Interviewer: What is the target?

Designer: It is a NUDIX hydrolase from Actinomycetes, possibly a single domain of the protein. The binder is a 79-residue minibinder.

Interviewer: The target sequence is MADDPSARSRPFVAAGVLFWDEPGRVMLVRPTYKKGWDIPGGYVEATEAPRETCIREIWEELGIDVELGQLLVADWAPSPEEGDKLLFVFDGGSLTAQQLAAIRLQTNEIAEYAFRELSEVTESLIPRLARRVLAAAGARTTGQTVYLEHGRPAGGLMRVQLSSTS

The starting binder is SAEARFILIDYGLKSVLEQIRRKTDEIASGRASPGRRRQLERQVDELFDRAERHFEENPEDDSALLRALRRHYDRVAGR

In silico complex, binder last:
């Protein structure tokens, strides 16, 4: 039997990056084509991995080269218009003064960027993106990637107490 | 909410706008076969329909980039 795409999920895959400043604020970007703010990133293209998507999108949007840190979030977040969707968020680390000075915005698509306090992201981001960013900030602190659905922890996973013995 | 029903969210709108640009550039390059070109034109038409529906449902979003993409595509495709 030939493959039947309708029998299996074929999600859109996206990847975004969180950049931080020294006080621990997160970079948001303001696209020219919509009211709300976003994080840098985009959809994964054929033949590239999500980490490669981030590197390409950061170069296109901000004009800088970066090394990505850990994966912070995997978020299964279907939407009515696009169907099944999986989004990754990577840690971009703290940008240095030299990197910040080198930013060249793609002004057709990005009007500006700003560093925002985590307590303020809900004012600039749609709710599921705000939840995703806050969960990613938590994952960065713990060093443990989190799985989300629609920006929320899923599956009711219980914390496992780890032994302190070696 | 019902108002979010047909919104291209996350990177959805960005992706649609970028695909229009890239597929238009492929048509403009002259490298596509006639069959590939027709496929690209159908895909771009559908992408415009999706973007236009987004701006109809979200009139507060700025459609200037979409309008620029439409002008560029019409020149490239001979429309």
């Amino acid at each position: 039997m030939a493959d039947d795409p309708s029998a299996r999920s074929r999600p859109f895959v996206a990847a975004g990056v969180l950049f931080w400043d020294e006080p621990g604020r997160v970079m948001l970007v303001r696209p020219t084509y919509k009211k709300g703010w976003d994080i840098p990133g985009g959809y994964v293209e054929a033949t590239e991995a999500p980490r490669e998507t981030c590197i390409r999108e950061i170069w296109e949007e901000l004009g800088i080269d970066v090394e990505l840190g850990q994966l912070l979030v995997a978020d299964w977040a279907p939407s009515p218009e696009e169907g099944d969707k999986l989004l990754f968020v990577f840690d971009g680390g703290s940008l240095t003064a030299q990197q910040l000075a080198a930013i060249r915005l793609q002004t057709n698509e990005i009007a500006e960027y700003a560093f925002r306090e985590l307590s303020e992201v809900t004012e600039s981001l749609i709710p599921r993106l705000a939840r995703r960013v806050l969960a990613a900030a938590g994952a960065r602190t713990t060093g443990q990637t989190v799985y989300l659905e629609h920006g929320r922890p899923a599956g009711g996973l219980m914390r496992v107490q780890l032994s302190s013995t070696s | 909410s019902a108002e979010a029903r047909f919104i291209l969210i996350d990177y959805g709108l960005k992706s649609v706008l970028e695909q229009i640009r890239r597929k238009t550039d492929e048509i403009a390059s002259g490298r596509a076969s006639p069959g590939r070109r027709r496929q690209l034109e159908r895909q771009v038409d559908e992408l415009f329909d999706r973007a236009e529906r987004h701006f109809e449902e979200n009139p507060e979003d700025d459609s200037a980039l979409l309008r620029a993409l439409r002008r560029h595509y019409d020149r490239v495709a001979g429309r």

Where is the site?

Designer: It spans strands and loops around the target's Y33 and Y43, flanked by helices carrying E57, E61, R128 and R132. All structures and binding outcomes here come from a predictive model, not from measurement.

Interviewer: What does the binder mutation F55L do?

Designer: The candidate ranks far lower than the starting design. F55, in the binder's second helix, only grazes the target's Y33, yet with leucine the model cannot place the binder reliably. So slight a contact doesn't explain the result.

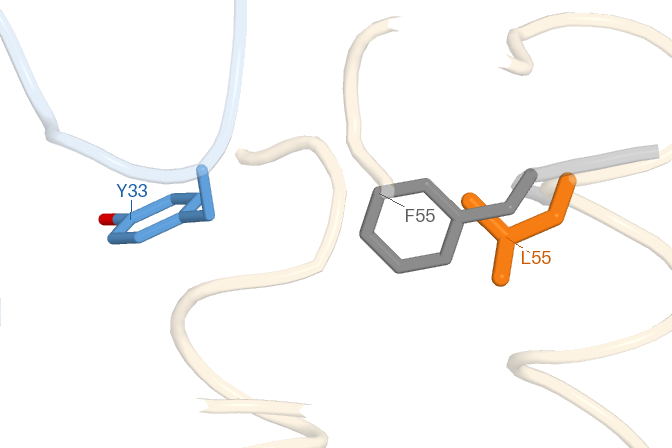
F55L near the target's Y33, with the old side chain in gray, the new one in orange and target residues in blue. Only one of the repeated predictions is pictured each time, with dashes for its possible hydrogen bonds; a bond that most other predictions lack is treated as absent in the text.

Interviewer: And Y11N?

Designer: Predicted affinity decreases sharply, and no dependable pose emerges. Y11, in the loop before the binder's first helix, rests against the target's A14, P40, G41, G42 and Y43 and hydrogen bonds to the backbone of I39 and P40. Asparagine can form hydrogen bonds but is probably too small to fill that space.

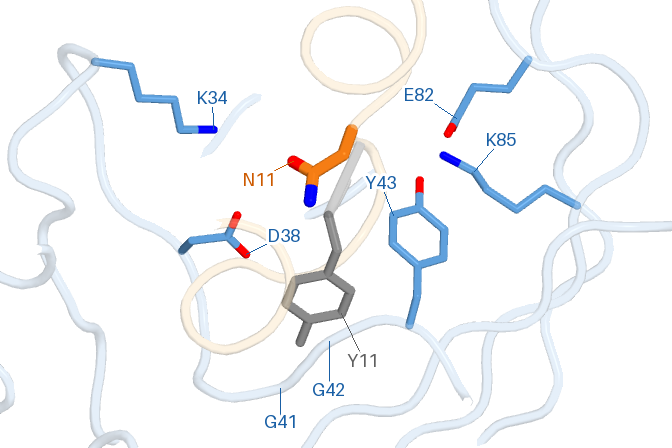
Y11N with target residues including G41, G42 and Y43.

Interviewer: What about I9Q together with Y11R?

Designer: That pair ranks far lower, with the binder's position uncertain. In the parent sequence, loop residue I9 touches the target's S79, I126 and R128 and makes a backbone hydrogen bond with K85. Glutamine makes this position polar, while arginine replaces Y11's flat ring with a flexible, charged chain. Their effects can't be separated.

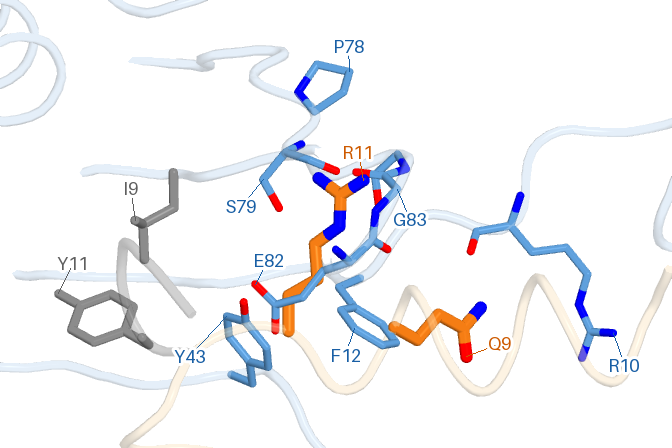
I9Q and Y11R with target residues including Y43, S79 and E82.

Interviewer: How does K14N fare?

Designer: It brings a large decrease in predicted affinity. K14, in the binder's first helix, lies along the target's Y33 and forms salt bridges with E57 and E61. Asparagine has neither the reach nor the charge for this, which may be why the model finds no convincing complex.

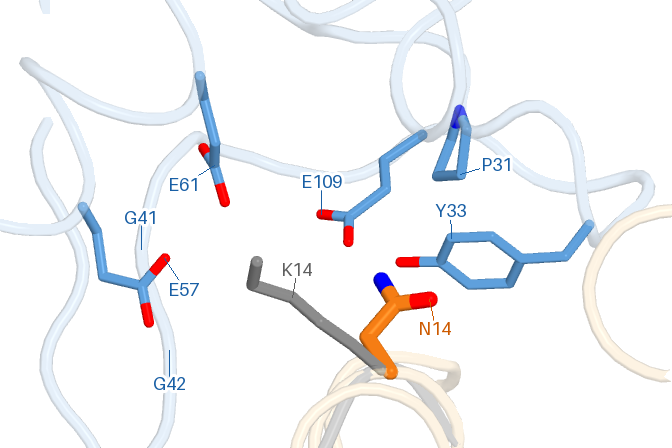
K14N with target residues including Y33, E57 and E61.

Interviewer: Suppose D10T is combined with Y11F.

Designer: The candidate ranks far lower and has no settled pose. The binder's loop residue D10 touches the target's L87 and forms salt bridges with K85, R128 and R132. Threonine removes the charge facing that basic cluster, and phenylalanine keeps Y11's ring but lacks its hydrogen-bonding hydroxyl. Either loss could matter.

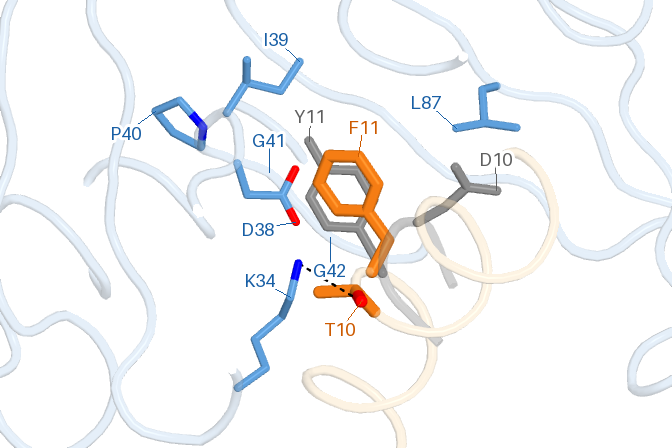
D10T and Y11F with target residues including I39, P40 and L87.

Interviewer: And D10V with Y11E?

Designer: Again predicted affinity decreases steeply, leaving the placement unresolved. Valine cannot make D10's salt bridges, and glutamate puts a charge where Y11's ring meets largely uncharged target surface. Moving the acid one position along doesn't appear to compensate.

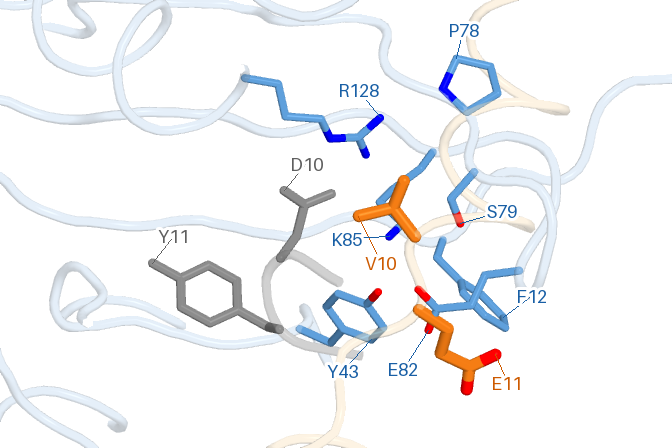
D10V and Y11E with target residues including Y43, K85 and R128.

Interviewer: What happens with Y11L and S15V?

Designer: They rank far below the parent sequence, without a trustworthy pose. Leucine is hydrophobic but cannot reproduce Y11's side-chain hydrogen bonding. S15, in the binder's first helix, sits against the target's Y43, where valine would be bulkier and less suited to a helix. Neither mutation can be singled out.

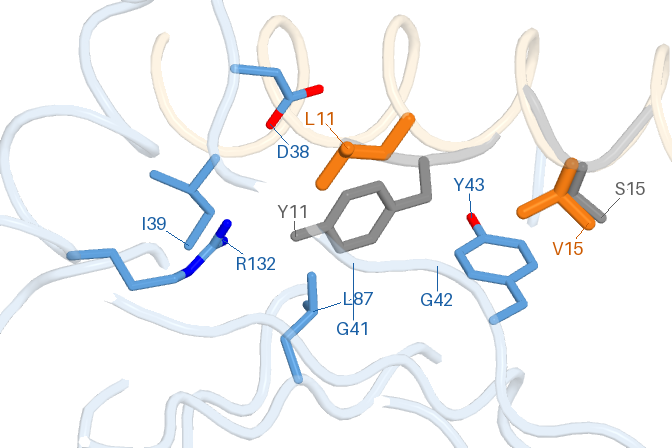
Y11L and S15V with target residues including I39, G41 and Y43.

Interviewer: How about I9E with R22H?

Designer: This candidate ranks higher and becomes the parent sequence. E9 gives up isoleucine's contact with the target's I126, keeps S79 and the backbone hydrogen bond with K85, and adds a salt bridge to R128. In the first helix, R22 had a salt bridge with the target's E45, whereas H22 has no lasting contact. The binder's E18 also comes to touch the target's E109. Another acid beside the basic cluster is a plausible reason for the gain, but the mutations came together, and both carry forward.

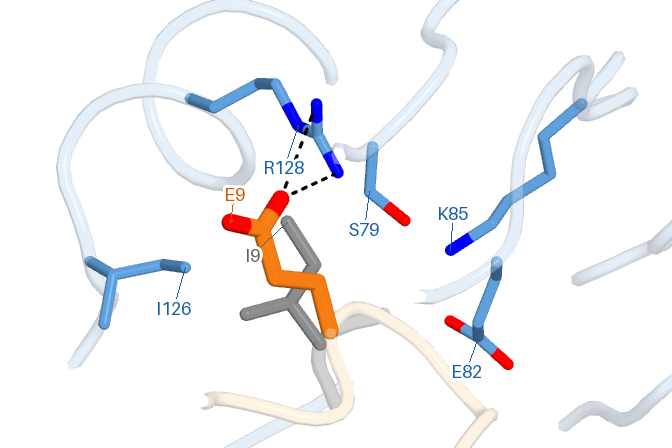
I9E with target residues including S79, K85 and R128.

Interviewer: Then what does E9K do?

Designer: Predicted affinity decreases greatly, and the model cannot settle on a pose. Lysine puts a positive charge where E9 paired with the target's R128, close to K85. Since uncharged isoleucine was accommodated here, I infer repulsion as well as a lost salt bridge.

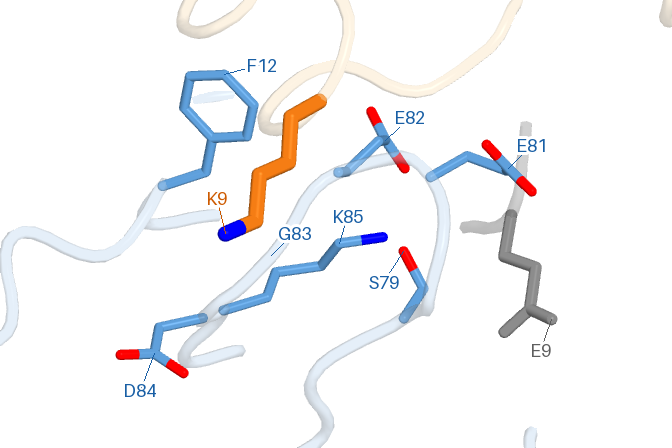
E9K with target residues including S79, E82 and K85.

Interviewer: What about D62F?

Designer: It ranks far lower. D62, in a later loop of the binder, lies against the target's Y33, and their backbones share a hydrogen bond. With phenylalanine there is no reliable complex. A backbone bond needs no particular side chain, so perhaps the bulky ring disturbs the loop shape that presents it.

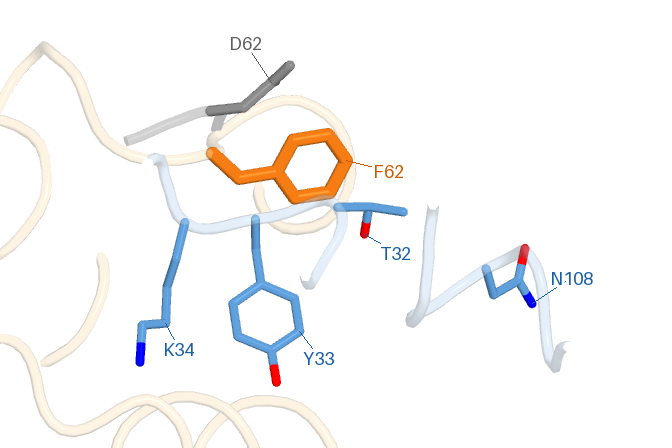
D62F with the target's T32, Y33, K34 and N108.

Interviewer: And Y11S paired with D62L?

Designer: The decrease in predicted affinity is large, and the binding position is unclear. Serine retains a hydroxyl but lacks the ring that carries Y11's toward the target's I39 and P40. Leucine places another hydrophobic side chain in the binder loop beside the target's Y33. Either could be responsible.

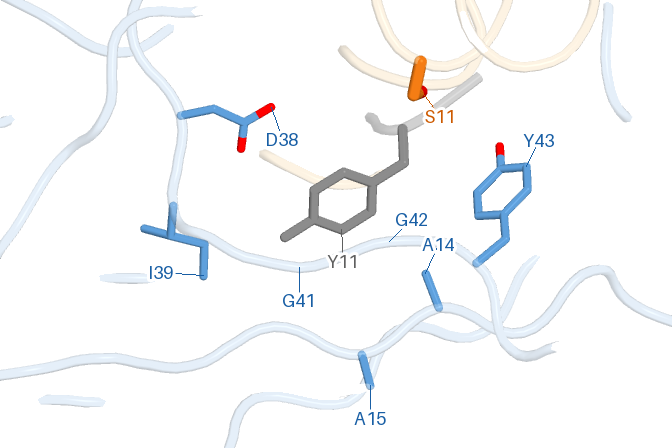
Y11S with target residues including A14, I39 and Y43.

Interviewer: What comes of Y11W with R50M?

Designer: The candidate ranks about level with the parent sequence, which stays in place. W11 keeps tyrosine's neighbours, extends to others including the target's A15, G16 and L87, and hydrogen bonds to the backbone of I39 and G41. In the second helix, M50 only brushes the target's E81, whose backbone R50 had hydrogen bonded. The binder's E9 settles against R128, but D10 loses its salt bridge with K85, and G12 its backbone hydrogen bond with the target's Y43. Gains and losses may cancel, though a large aromatic hydrogen-bond donor does seem to fit position 11.

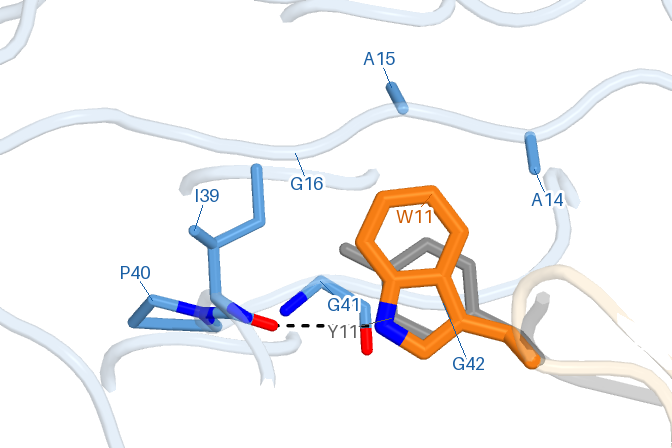
Y11W with target residues including A15, G16, I39 and G41.

Interviewer: How does Y11D compare?

Designer: It ranks far lower, with no credible pose. Aspartate is short and charged, and normally cannot donate a side-chain hydrogen bond. As with asparagine, it probably leaves empty the space Y11 fills along the target's G41, G42 and Y43.

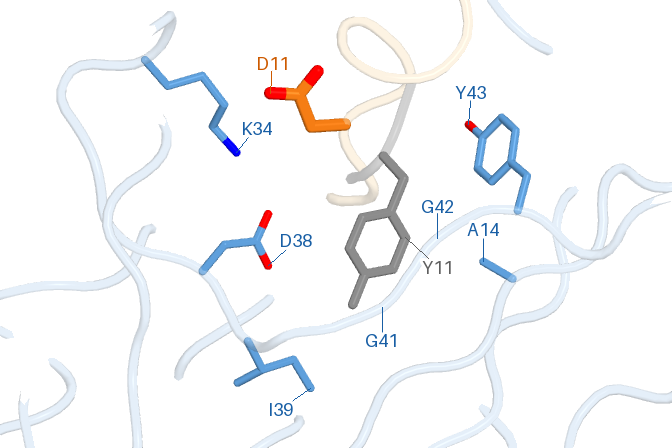
Y11D with target residues including G41, G42 and Y43.

Interviewer: What does E18R do?

Designer: Predicted affinity increases, and the mutation joins the parent sequence. E18, in the binder's first helix, sat close to the like charges of the target's E57, E60 and E109. R18 forms salt bridges with those residues and with E61, although it lies near the target's positive R56. The binder's K14 also gains a hydrogen bond to the backbone of G41, while L8 loses contact with the target's E82. Turning repulsion into attraction is the likely explanation.

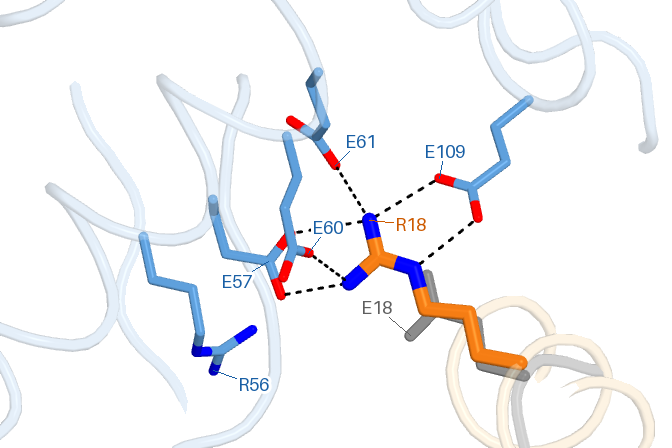
E18R with the target's R56, E57, E60, E61 and E109.

Interviewer: And F55L on this parent sequence?

Designer: It ranks lower, though by less than before. F55's light touch on the target's Y33 disappears with leucine, and the binder's D62 loses its backbone hydrogen bond with Y33. The phenylalanine may help hold that part of the binder in position.

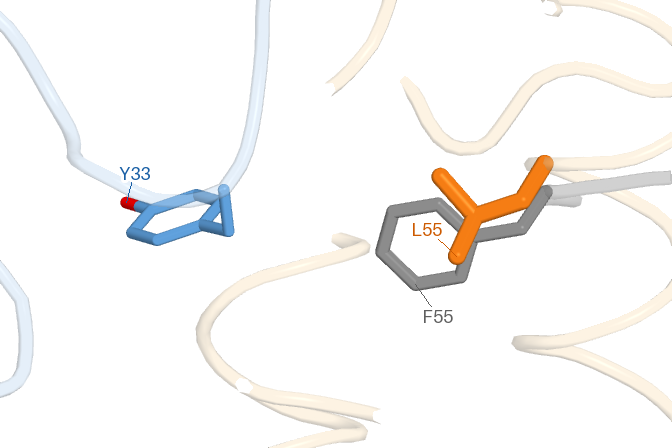
F55L near the target's Y33.

Interviewer: What about D10S with E60D in the binder?

Designer: Predicted affinity decreases by a wide margin. D10's salt bridges with the target's K85, R128 and R132 vanish, leaving S10 only glancing contacts. The binder's loop residue E60 rested against the target's K35, which the shorter D60 hardly reaches. The binder's L8 regains contact with E82, but G12 and R50 lose their hydrogen bonds with the target's Y43 and E81. I suspect the missing charge at position 10 most, though no candidate changes it alone.

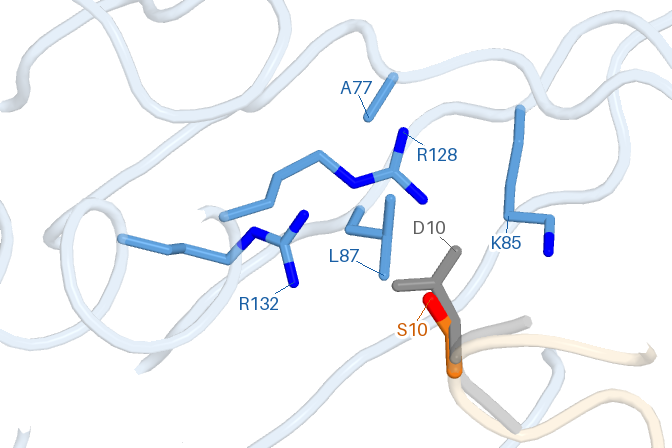
D10S with target residues including K85, R128 and R132.

Interviewer: Which design is best overall?

Designer: The one carrying I9E, E18R and R22H. It ranks far higher than the start, and its predicted interface is confident.

Its sequence is SAEARFILEDYGLKSVLRQIRHKTDEIASGRASPGRRRQLERQVDELFDRAERHFEENPEDDSALLRALRRHYDRVAGR

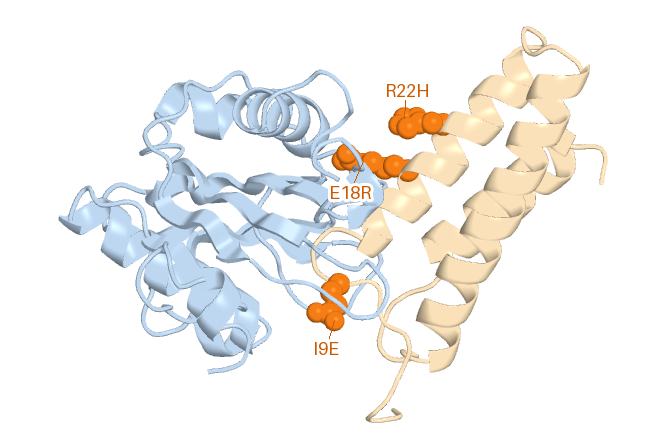
The final complex, with the target in pale blue, the binder in pale orange and side chains that differ from the start as orange spheres.

Interviewer: So what does this target want from a binder?

Designer: The predictions favor a large aromatic hydrogen-bond donor at binder position 11, lying along the target's I39 to Y43. That means tyrosine, or possibly tryptophan. They also favor matching the charged patches: acidic E9 and D10 toward the target's K85, R128 and R132, and long, basic K14 and R18 toward the glutamates around E57 and E61. Around the target's Y33, they favor keeping the binder's F55 and D62, alongside the hydrophobic contacts of L13 and L17.

Avoid small polar or charged side chains at position 11, lysine at 9, a short neutral residue at 14, an acid at 18, leucine at 55 and bulky hydrophobic residues at 62. Removing the charge at 10 also looks unfavorable, although that evidence comes only from paired mutations.